Designing a minibinder against a polymerase/histidinol phosphatase N-terminal domain-containing protein

How could a small helical binder cover exposed aromatic and aliphatic side chains while also accommodating the positive charges beside them? That was the problem posed by this site on a polymerase/histidinol phosphatase N-terminal domain-containing protein, where both kinds of group were spread across loops and helices. Every structure and binding outcome described here came from computation, not from experiment.

Target sequence: MIRADLHIHTCYSIDSLTPLDKIIERCLELAINCIAVADHNTIAGALRLREIAPFKVIIAEEILTPAGEIMGLFLTERISQGLSPQETISRIRSQGGLVAIPHPFGRSLPWNARPLTSVDILSQVDIVETFNSRTPFSGSIARAGRLAREHGKVASVGSDAHTPGEIGRAYVEMPEFDGPTDFLNSLAQGKIFGQRSSYLAHFASTWAKIRKRTLGDSTRTSP

Starting binder, 63 residues: MEEKYEKMYDEISDNPENYSIKILLNLLAELAKEAKKVDDPYFTTIVMNHVMVKLLEKGYEFR

The two are predicted to dock like this:
Amino acid sequence: MIRADLHIHTCYSIDSLTPLDKIIERCLELAINCIAVADHNTIAGALRLREIAPFKVIIAEEILTPAGEIMGLFLTERISQGLSPQETISRIRSQGGLVAIPHPFGRSLPWNARPLTSVDILSQVDIVETFNSRTPFSGSIARAGRLAREHGKVASVGSDAHTPGEIGRAYVEMPEFDGPTDFLNSLAQGKIFGQRSSYLAHFASTWAKIRKRTLGDSTRTSP
Amino acid sequence: MEEKYEKMYDEISDNPENYSIKILLNLLAELAKEAKKVDDPYFTTIVMNHVMVKLLEKGYEFR
């Protein structure tokens, strides 16, 4: 049985200070044995975590496009931000990765980001994140669920943790899997559990952005 | 009540050109006053944090 939090940020994201050892510690406390590490526009934290964690780590990336964020899962190479949604999806596919739309109605995205909900985009997507612990409004969560059902997409969940305390606030219990195709089939059978993060978690990630801009922590970009 | 704050949150997100640093700072102050008056300040605080993020995006430097 897999217990997976499929959306976690590390200190490799501009808005998170969480060290990798704290992520491991928290996962072990909660019997979480699989995580997707989806830092903003880098896979370096995910790669390092996979080397040191005693559990499954899916190499993922939360990638900013002009039209919103796309998550790639099972990546081997970083994908640059700022590419079109179509080019971003193409680069995920060329690596054998899965395409997810994270928090499709979450509005805390930088600049012109808006929901990637057109039929053209969704036809190219495997997964819609229907529960994200950082989505504060129940209407937005309900819309994500309807979107997944209406387009026949596999539902996923994640804490969108930017702090140690948020890890595991959302998770799925799912069958064992081996590789991306098996993962998608297993996730489709999963049982989703979720609680929203406190407003203090949002403040903490805002503070992380302020601290990193002040301290000039530019060394966290991936190869 | 949730709906009011969701609309405010979306308005700020969708219309960045309508929200100068000065307007955002005034809004933050008004939300802080409102948070002291309500029984459950959860959504008020969510919008306050959103305003702070938008201030950062516009280049505001917090003291």

The binder made contact mainly through helices 1 and 3. On helix 1, Glu2, Glu6 and Tyr9 gathered around target Phe137, while Asp10 and Asp14 formed salt bridges with target Arg107. Helix 3 ran from binder Tyr42, against target Pro136 and Tyr199, to binder Leu56, against target Ile210. A script chose the replacements, and each variant was compared with the working design, meaning the best one up to that point.

The Y42W variant was predicted to bind worse than the starting design. Tyrosine at this helix 3 position had rested against target Pro136 and Tyr199, whereas the tryptophan variant could not be placed reliably. The larger ring may have been hard to fit, but there were no dependable contacts to confirm that. Tyr42 stayed.

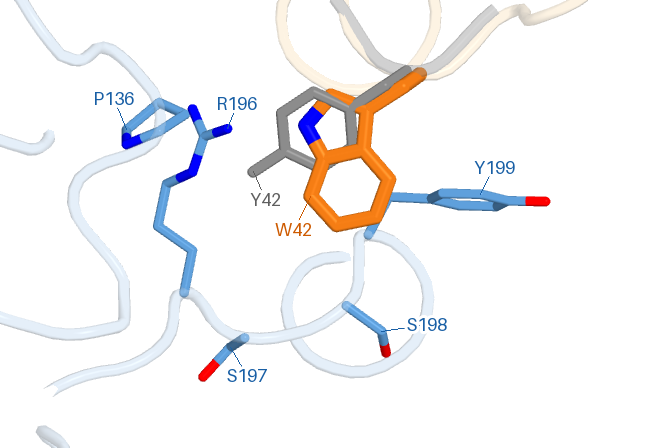
Y42W near target Pro136, Arg196 and Tyr199, with the old side chain in gray, the new one in orange and target residues in blue. In every panel, a dashed line is a polar contact in that particular model; a bond that most other predictions lack is treated as absent in the text.

With D14Y, on helix 1, predicted affinity was about the same. The aspartate's salt bridge to target Arg107 gave way to tyrosine packing against target Leu109, and binder Lys54 lost its hydrogen bond to that leucine's backbone. The new nonpolar contact may have roughly paid for the polar losses. The replacement was not kept.

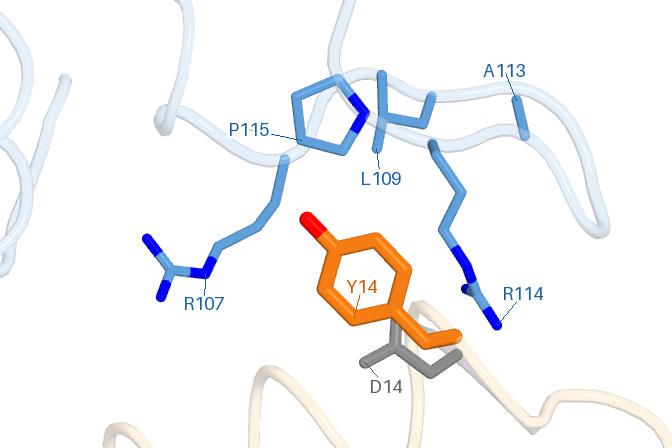
D14Y with target Arg107, Leu109 and Arg114.

Y42Q was predicted to impair binding. Glutamine can form hydrogen bonds, but lacks the broad ring that tyrosine laid against target Pro136 and Tyr199. Losing that surface was a plausible cause, although the modelled arrangement was too uncertain to show what glutamine did. The starting sequence remained the working design.

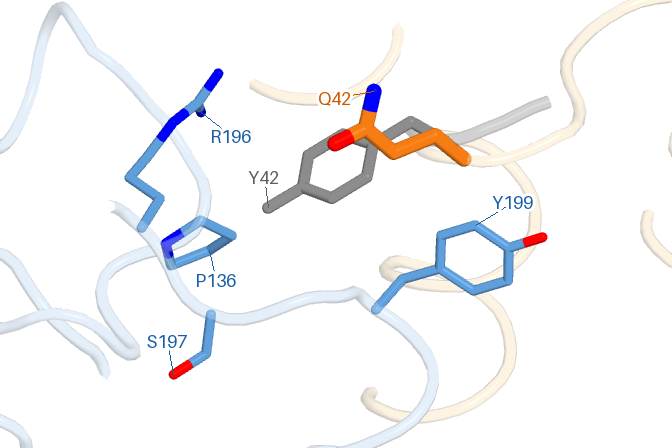
Y42Q beside target Pro136, Arg196, Ser197 and Tyr199.

For Y42L, predicted binding was weaker, and the variant was set aside. Leucine offered a nonpolar side chain in place of the ring on target Pro136 and Tyr199, yet no trustworthy binding geometry emerged. This suggested that hydrophobicity alone was insufficient, and that tyrosine's shape or hydroxyl mattered too.

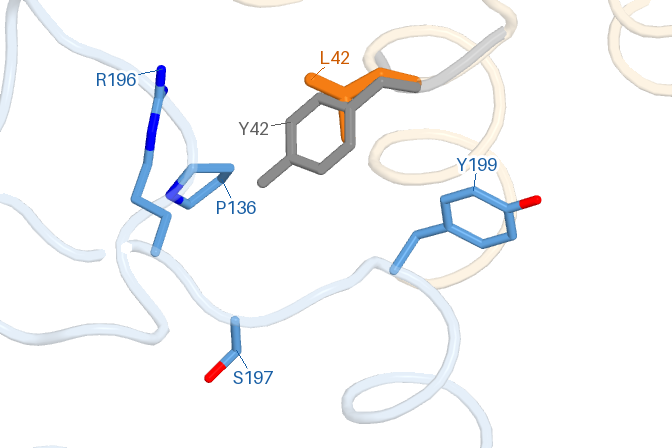
The Y42L variant laid onto the earlier design's pose, with target Pro136, Arg196 and Tyr199.

The helix 1 replacement Y9H left predicted binding essentially unchanged. Histidine lay against target Arg107 and Phe137 as tyrosine had, so a smaller ring seemed able to do the same job. Binder Tyr42 also gained a hydrogen bond to the backbone of target Ser197, with no evident net benefit. Tyr9 was retained.

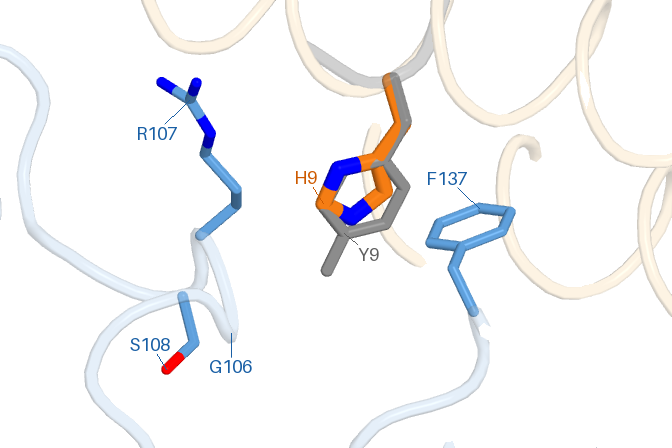
Y9H with target Gly106, Arg107, Ser108 and Phe137.

K54M, on helix 3, was predicted to improve binding. Lysine had donated a hydrogen bond to the backbone of target Leu109, while methionine packed against target Trp111. A flexible, uncharged side chain suits an indole ring and avoids the cost of stripping water from a charge. That may have outweighed losing both the lysine's bond and the hydrogen bond between binder Glu6 and target Ser140. This variant became the working design.

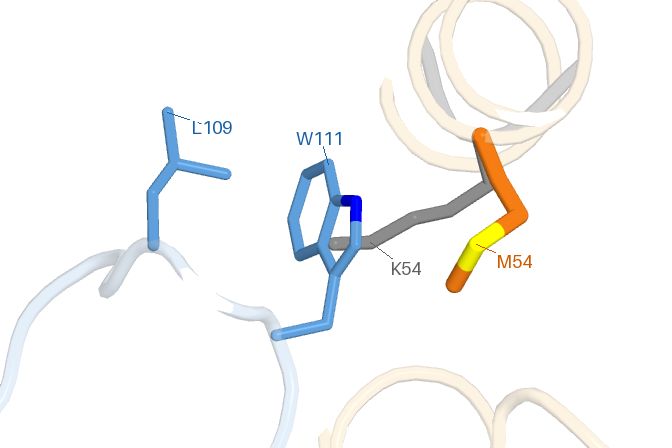
K54M alongside target Leu109 and Trp111.

On that background, the Y42G variant was expected to be a weaker binder. In the working design, Tyr42 lay against target Pro136, Arg196 and Tyr199 and hydrogen bonded to the arginine. Glycine only grazed Tyr199. Removing the side chain probably left this patch poorly covered, and glycine's flexibility may also have loosened helix 3. The replacement was dropped.

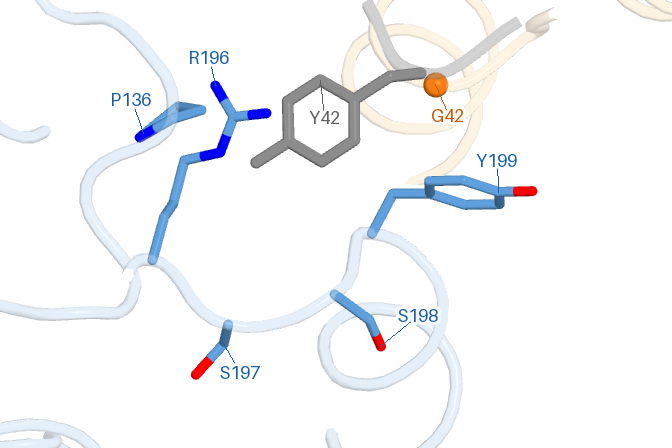
Y42G with target Pro136 and the stretch from Arg196 to Tyr199.

Predicted affinity was far lower with E6I. Glutamate at this helix 1 position had leaned on target Phe137, and the isoleucine variant had no reliable placement on the target. A nonpolar residue might seem a natural partner for phenylalanine, but isoleucine branches close to the backbone and cannot reach out as glutamate does. Either shape or lost charge could have been responsible. Glu6 stayed.

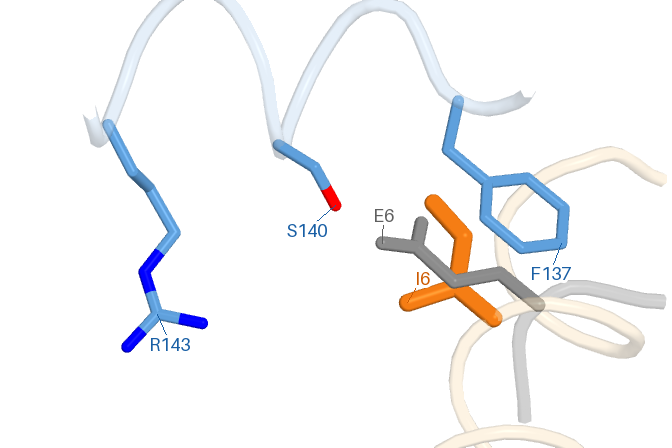
E6I near target Phe137, Ser140 and Arg143.

The E6V variant was predicted to bind worse and was not carried forward. Its position on the target was also uncertain, so the fate of the contact with target Phe137 was unknown. Valine shares isoleucine's branching and lack of charge, consistent with a common cause, though the contacts did not explain why its penalty was smaller.

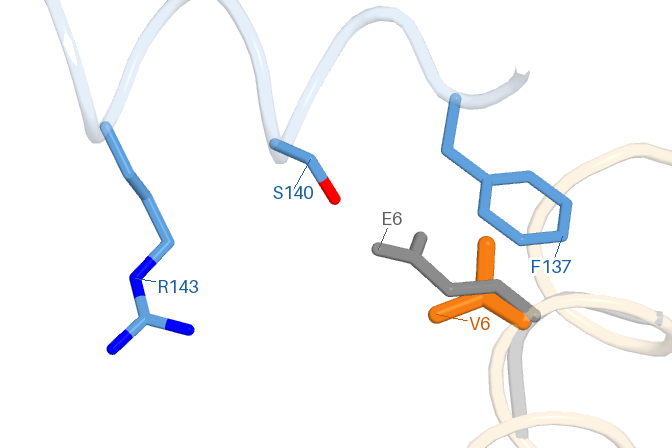
E6V near target Phe137, Ser140 and Arg143.

With T45M, on helix 3, predicted binding was far stronger. Threonine already touched target Tyr199 and Phe203 in the working design, and methionine had the same partners, so their identity alone did not explain the gain. The longer, flexible side chain probably fitted the rings more closely, and methionine also favors a helix more than threonine does. Met45 joined Met54 in the working design.

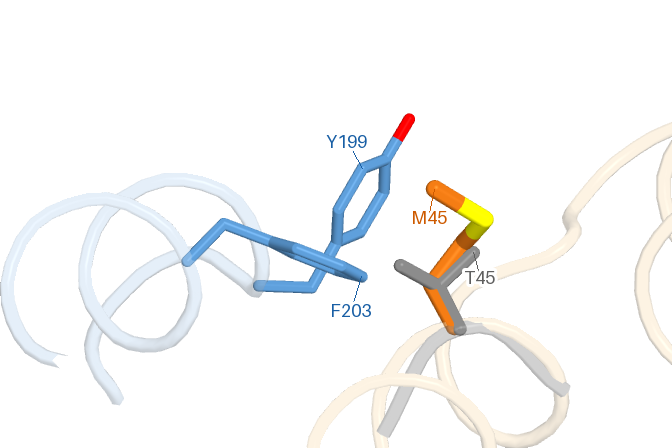
T45M with target Tyr199 and Phe203.

M45F lowered predicted affinity relative to that new working design. Phenylalanine still met target Tyr199 and Phe203, but binder Pro41 lost its contact with Tyr199, while binder Tyr42 gained a hydrogen bond to the backbone of target Ser197. The rigid ring may have shifted the local fit where methionine could adapt to it. Met45 was kept.

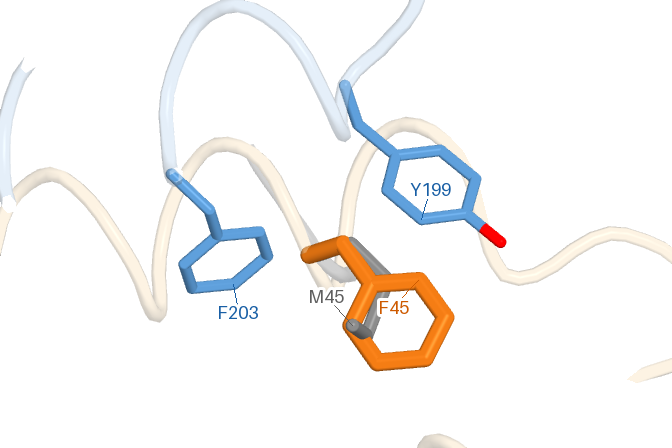
M45F with target Tyr199 and Phe203.

The D10N variant was predicted to bind about as well as the working design. Aspartate on helix 1 had formed a salt bridge with target Arg107, whereas asparagine made no persistent contact with the target. The bridge apparently added little, perhaps because binder Asp14 could still pair with the same arginine. The working design retained Asp10.

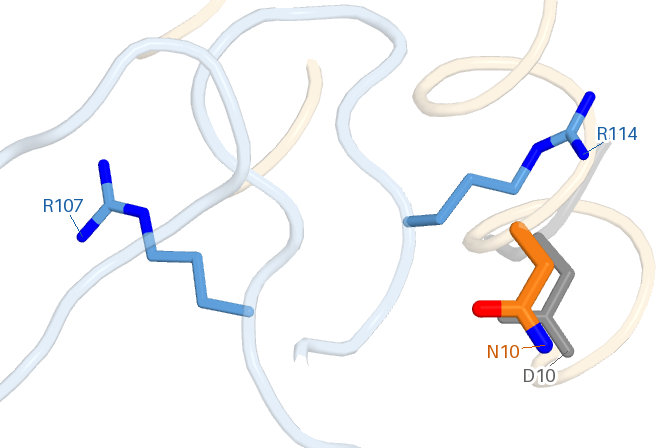
D10N beside target Arg107 and Arg114.

S13A, one turn along helix 1, made no appreciable difference to predicted affinity. Serine and alanine both sat against target Arg107, which suggested that this contact did not need the hydroxyl. The replacement was not adopted.

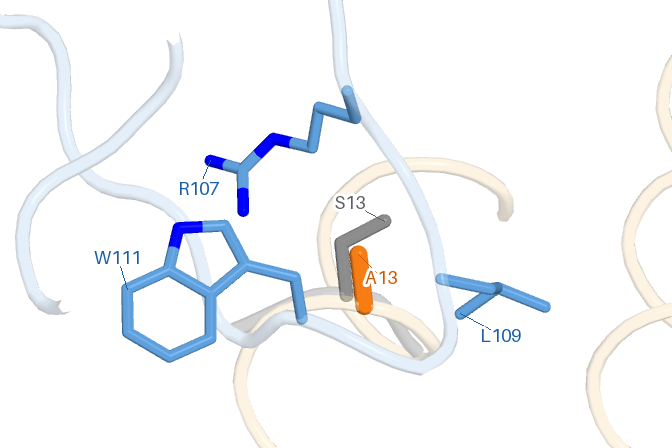
S13A with target Arg107, Leu109 and Trp111.

L56R, on helix 3, was predicted to impair binding severely. Leucine had packed against target Ile210 and Arg213, with its backbone hydrogen bonded to the latter. The new arginine touched target Lys209 and Ile210, but lacked that bond and brought its positive charge close to Arg213. Repulsion in this basic patch was a likely cause. Farther away, binder Tyr42 also lost its hydrogen bond to target Arg196. Leu56 stayed.

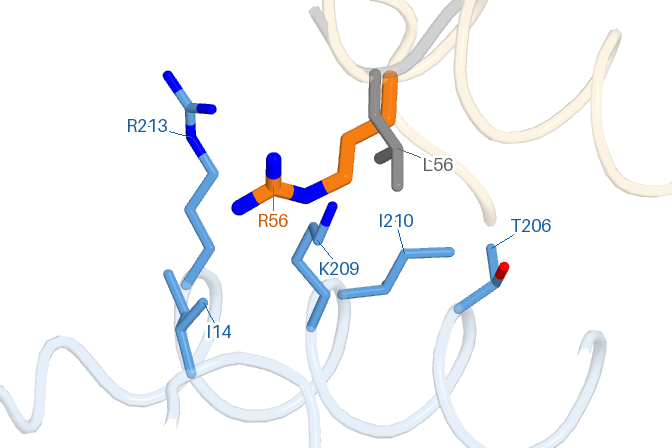
L56R among target Thr206, Lys209, Ile210 and Arg213.

Predicted binding held roughly steady with E2K, near the start of helix 1. Glutamate had touched target Phe137 and hydrogen bonded to the backbone and side chain of target Ser138. Lysine kept only hydrogen bonding to the serine side chain. Tolerance of a charge reversal suggested that this position made few demands, and Glu2 was left in place.

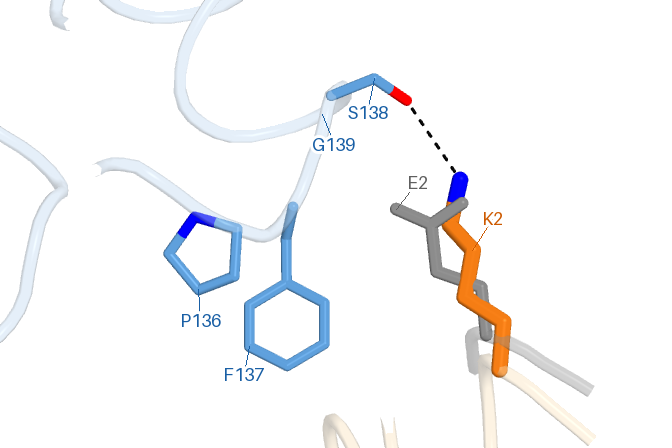
E2K with target Pro136, Phe137, Ser138 and Gly139.

The Y42N variant was expected to be a much weaker binder. Asparagine touched target Tyr199 and hydrogen bonded to its backbone, but gave up tyrosine's contacts with target Pro136 and Arg196. Elsewhere, binder Glu2 gained a salt bridge to Arg196, and binder Tyr9 gained packing against Pro136 and a hydrogen bond to the backbone of target Gly106. Binder Pro41 and Glu57 lost contact with target Tyr199 and Leu109, respectively. The interface appeared to have shifted without making up for the missing ring, and the variant was discarded.

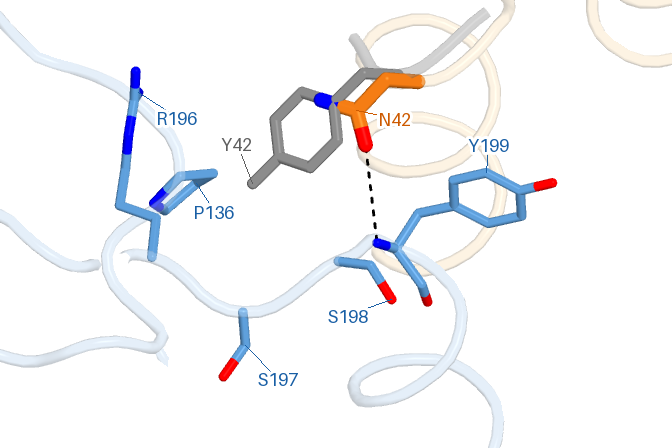
Y42N with target Pro136, Arg196, Ser197 and Tyr199.

The best design overall carried K54M and T45M. It was predicted to bind far better than the starting design, and its interface was modelled with confidence.

Final binder: MEEKYEKMYDEISDNPENYSIKILLNLLAELAKEAKKVDDPYFTMIVMNHVMVMLLEKGYEFR

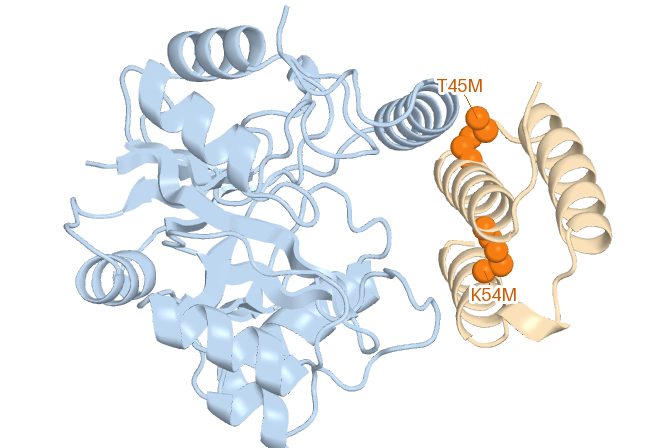
The whole final complex, with the target in pale blue, the binder in pale orange and the side chains changed by T45M and K54M as orange spheres.

Taken together, the predictions favored flexible, nonpolar side chains on helix 3 facing the target's aromatic rings: methionine at binder position 45 against target Tyr199 and Phe203, and methionine at 54 against target Trp111. At binder position 42 they favored tyrosine over every alternative tried, probably because it combined packing against target Pro136 and Tyr199 with a hydrogen bond to target Arg196. They also favored keeping binder Leu56 beside target Ile210 and Arg213, and binder Glu6 beside target Phe137. Binder Phe43, Ile46, Asn49, Met52 and Val53 supplied much of the remaining contact, but their preferences were not tested.

The changes to avoid, by the same predictions, were replacing binder Tyr42, putting a nonpolar, beta-branched residue at position 6, using phenylalanine in place of methionine at 45, and bringing a positive charge to 56. Binder positions 2, 9, 10, 13 and 14 each tolerated the single replacement tried, even where it cost a salt bridge. The modelled gains came from matching nonpolar side chains to aromatic surfaces while leaving the sensitive positions intact.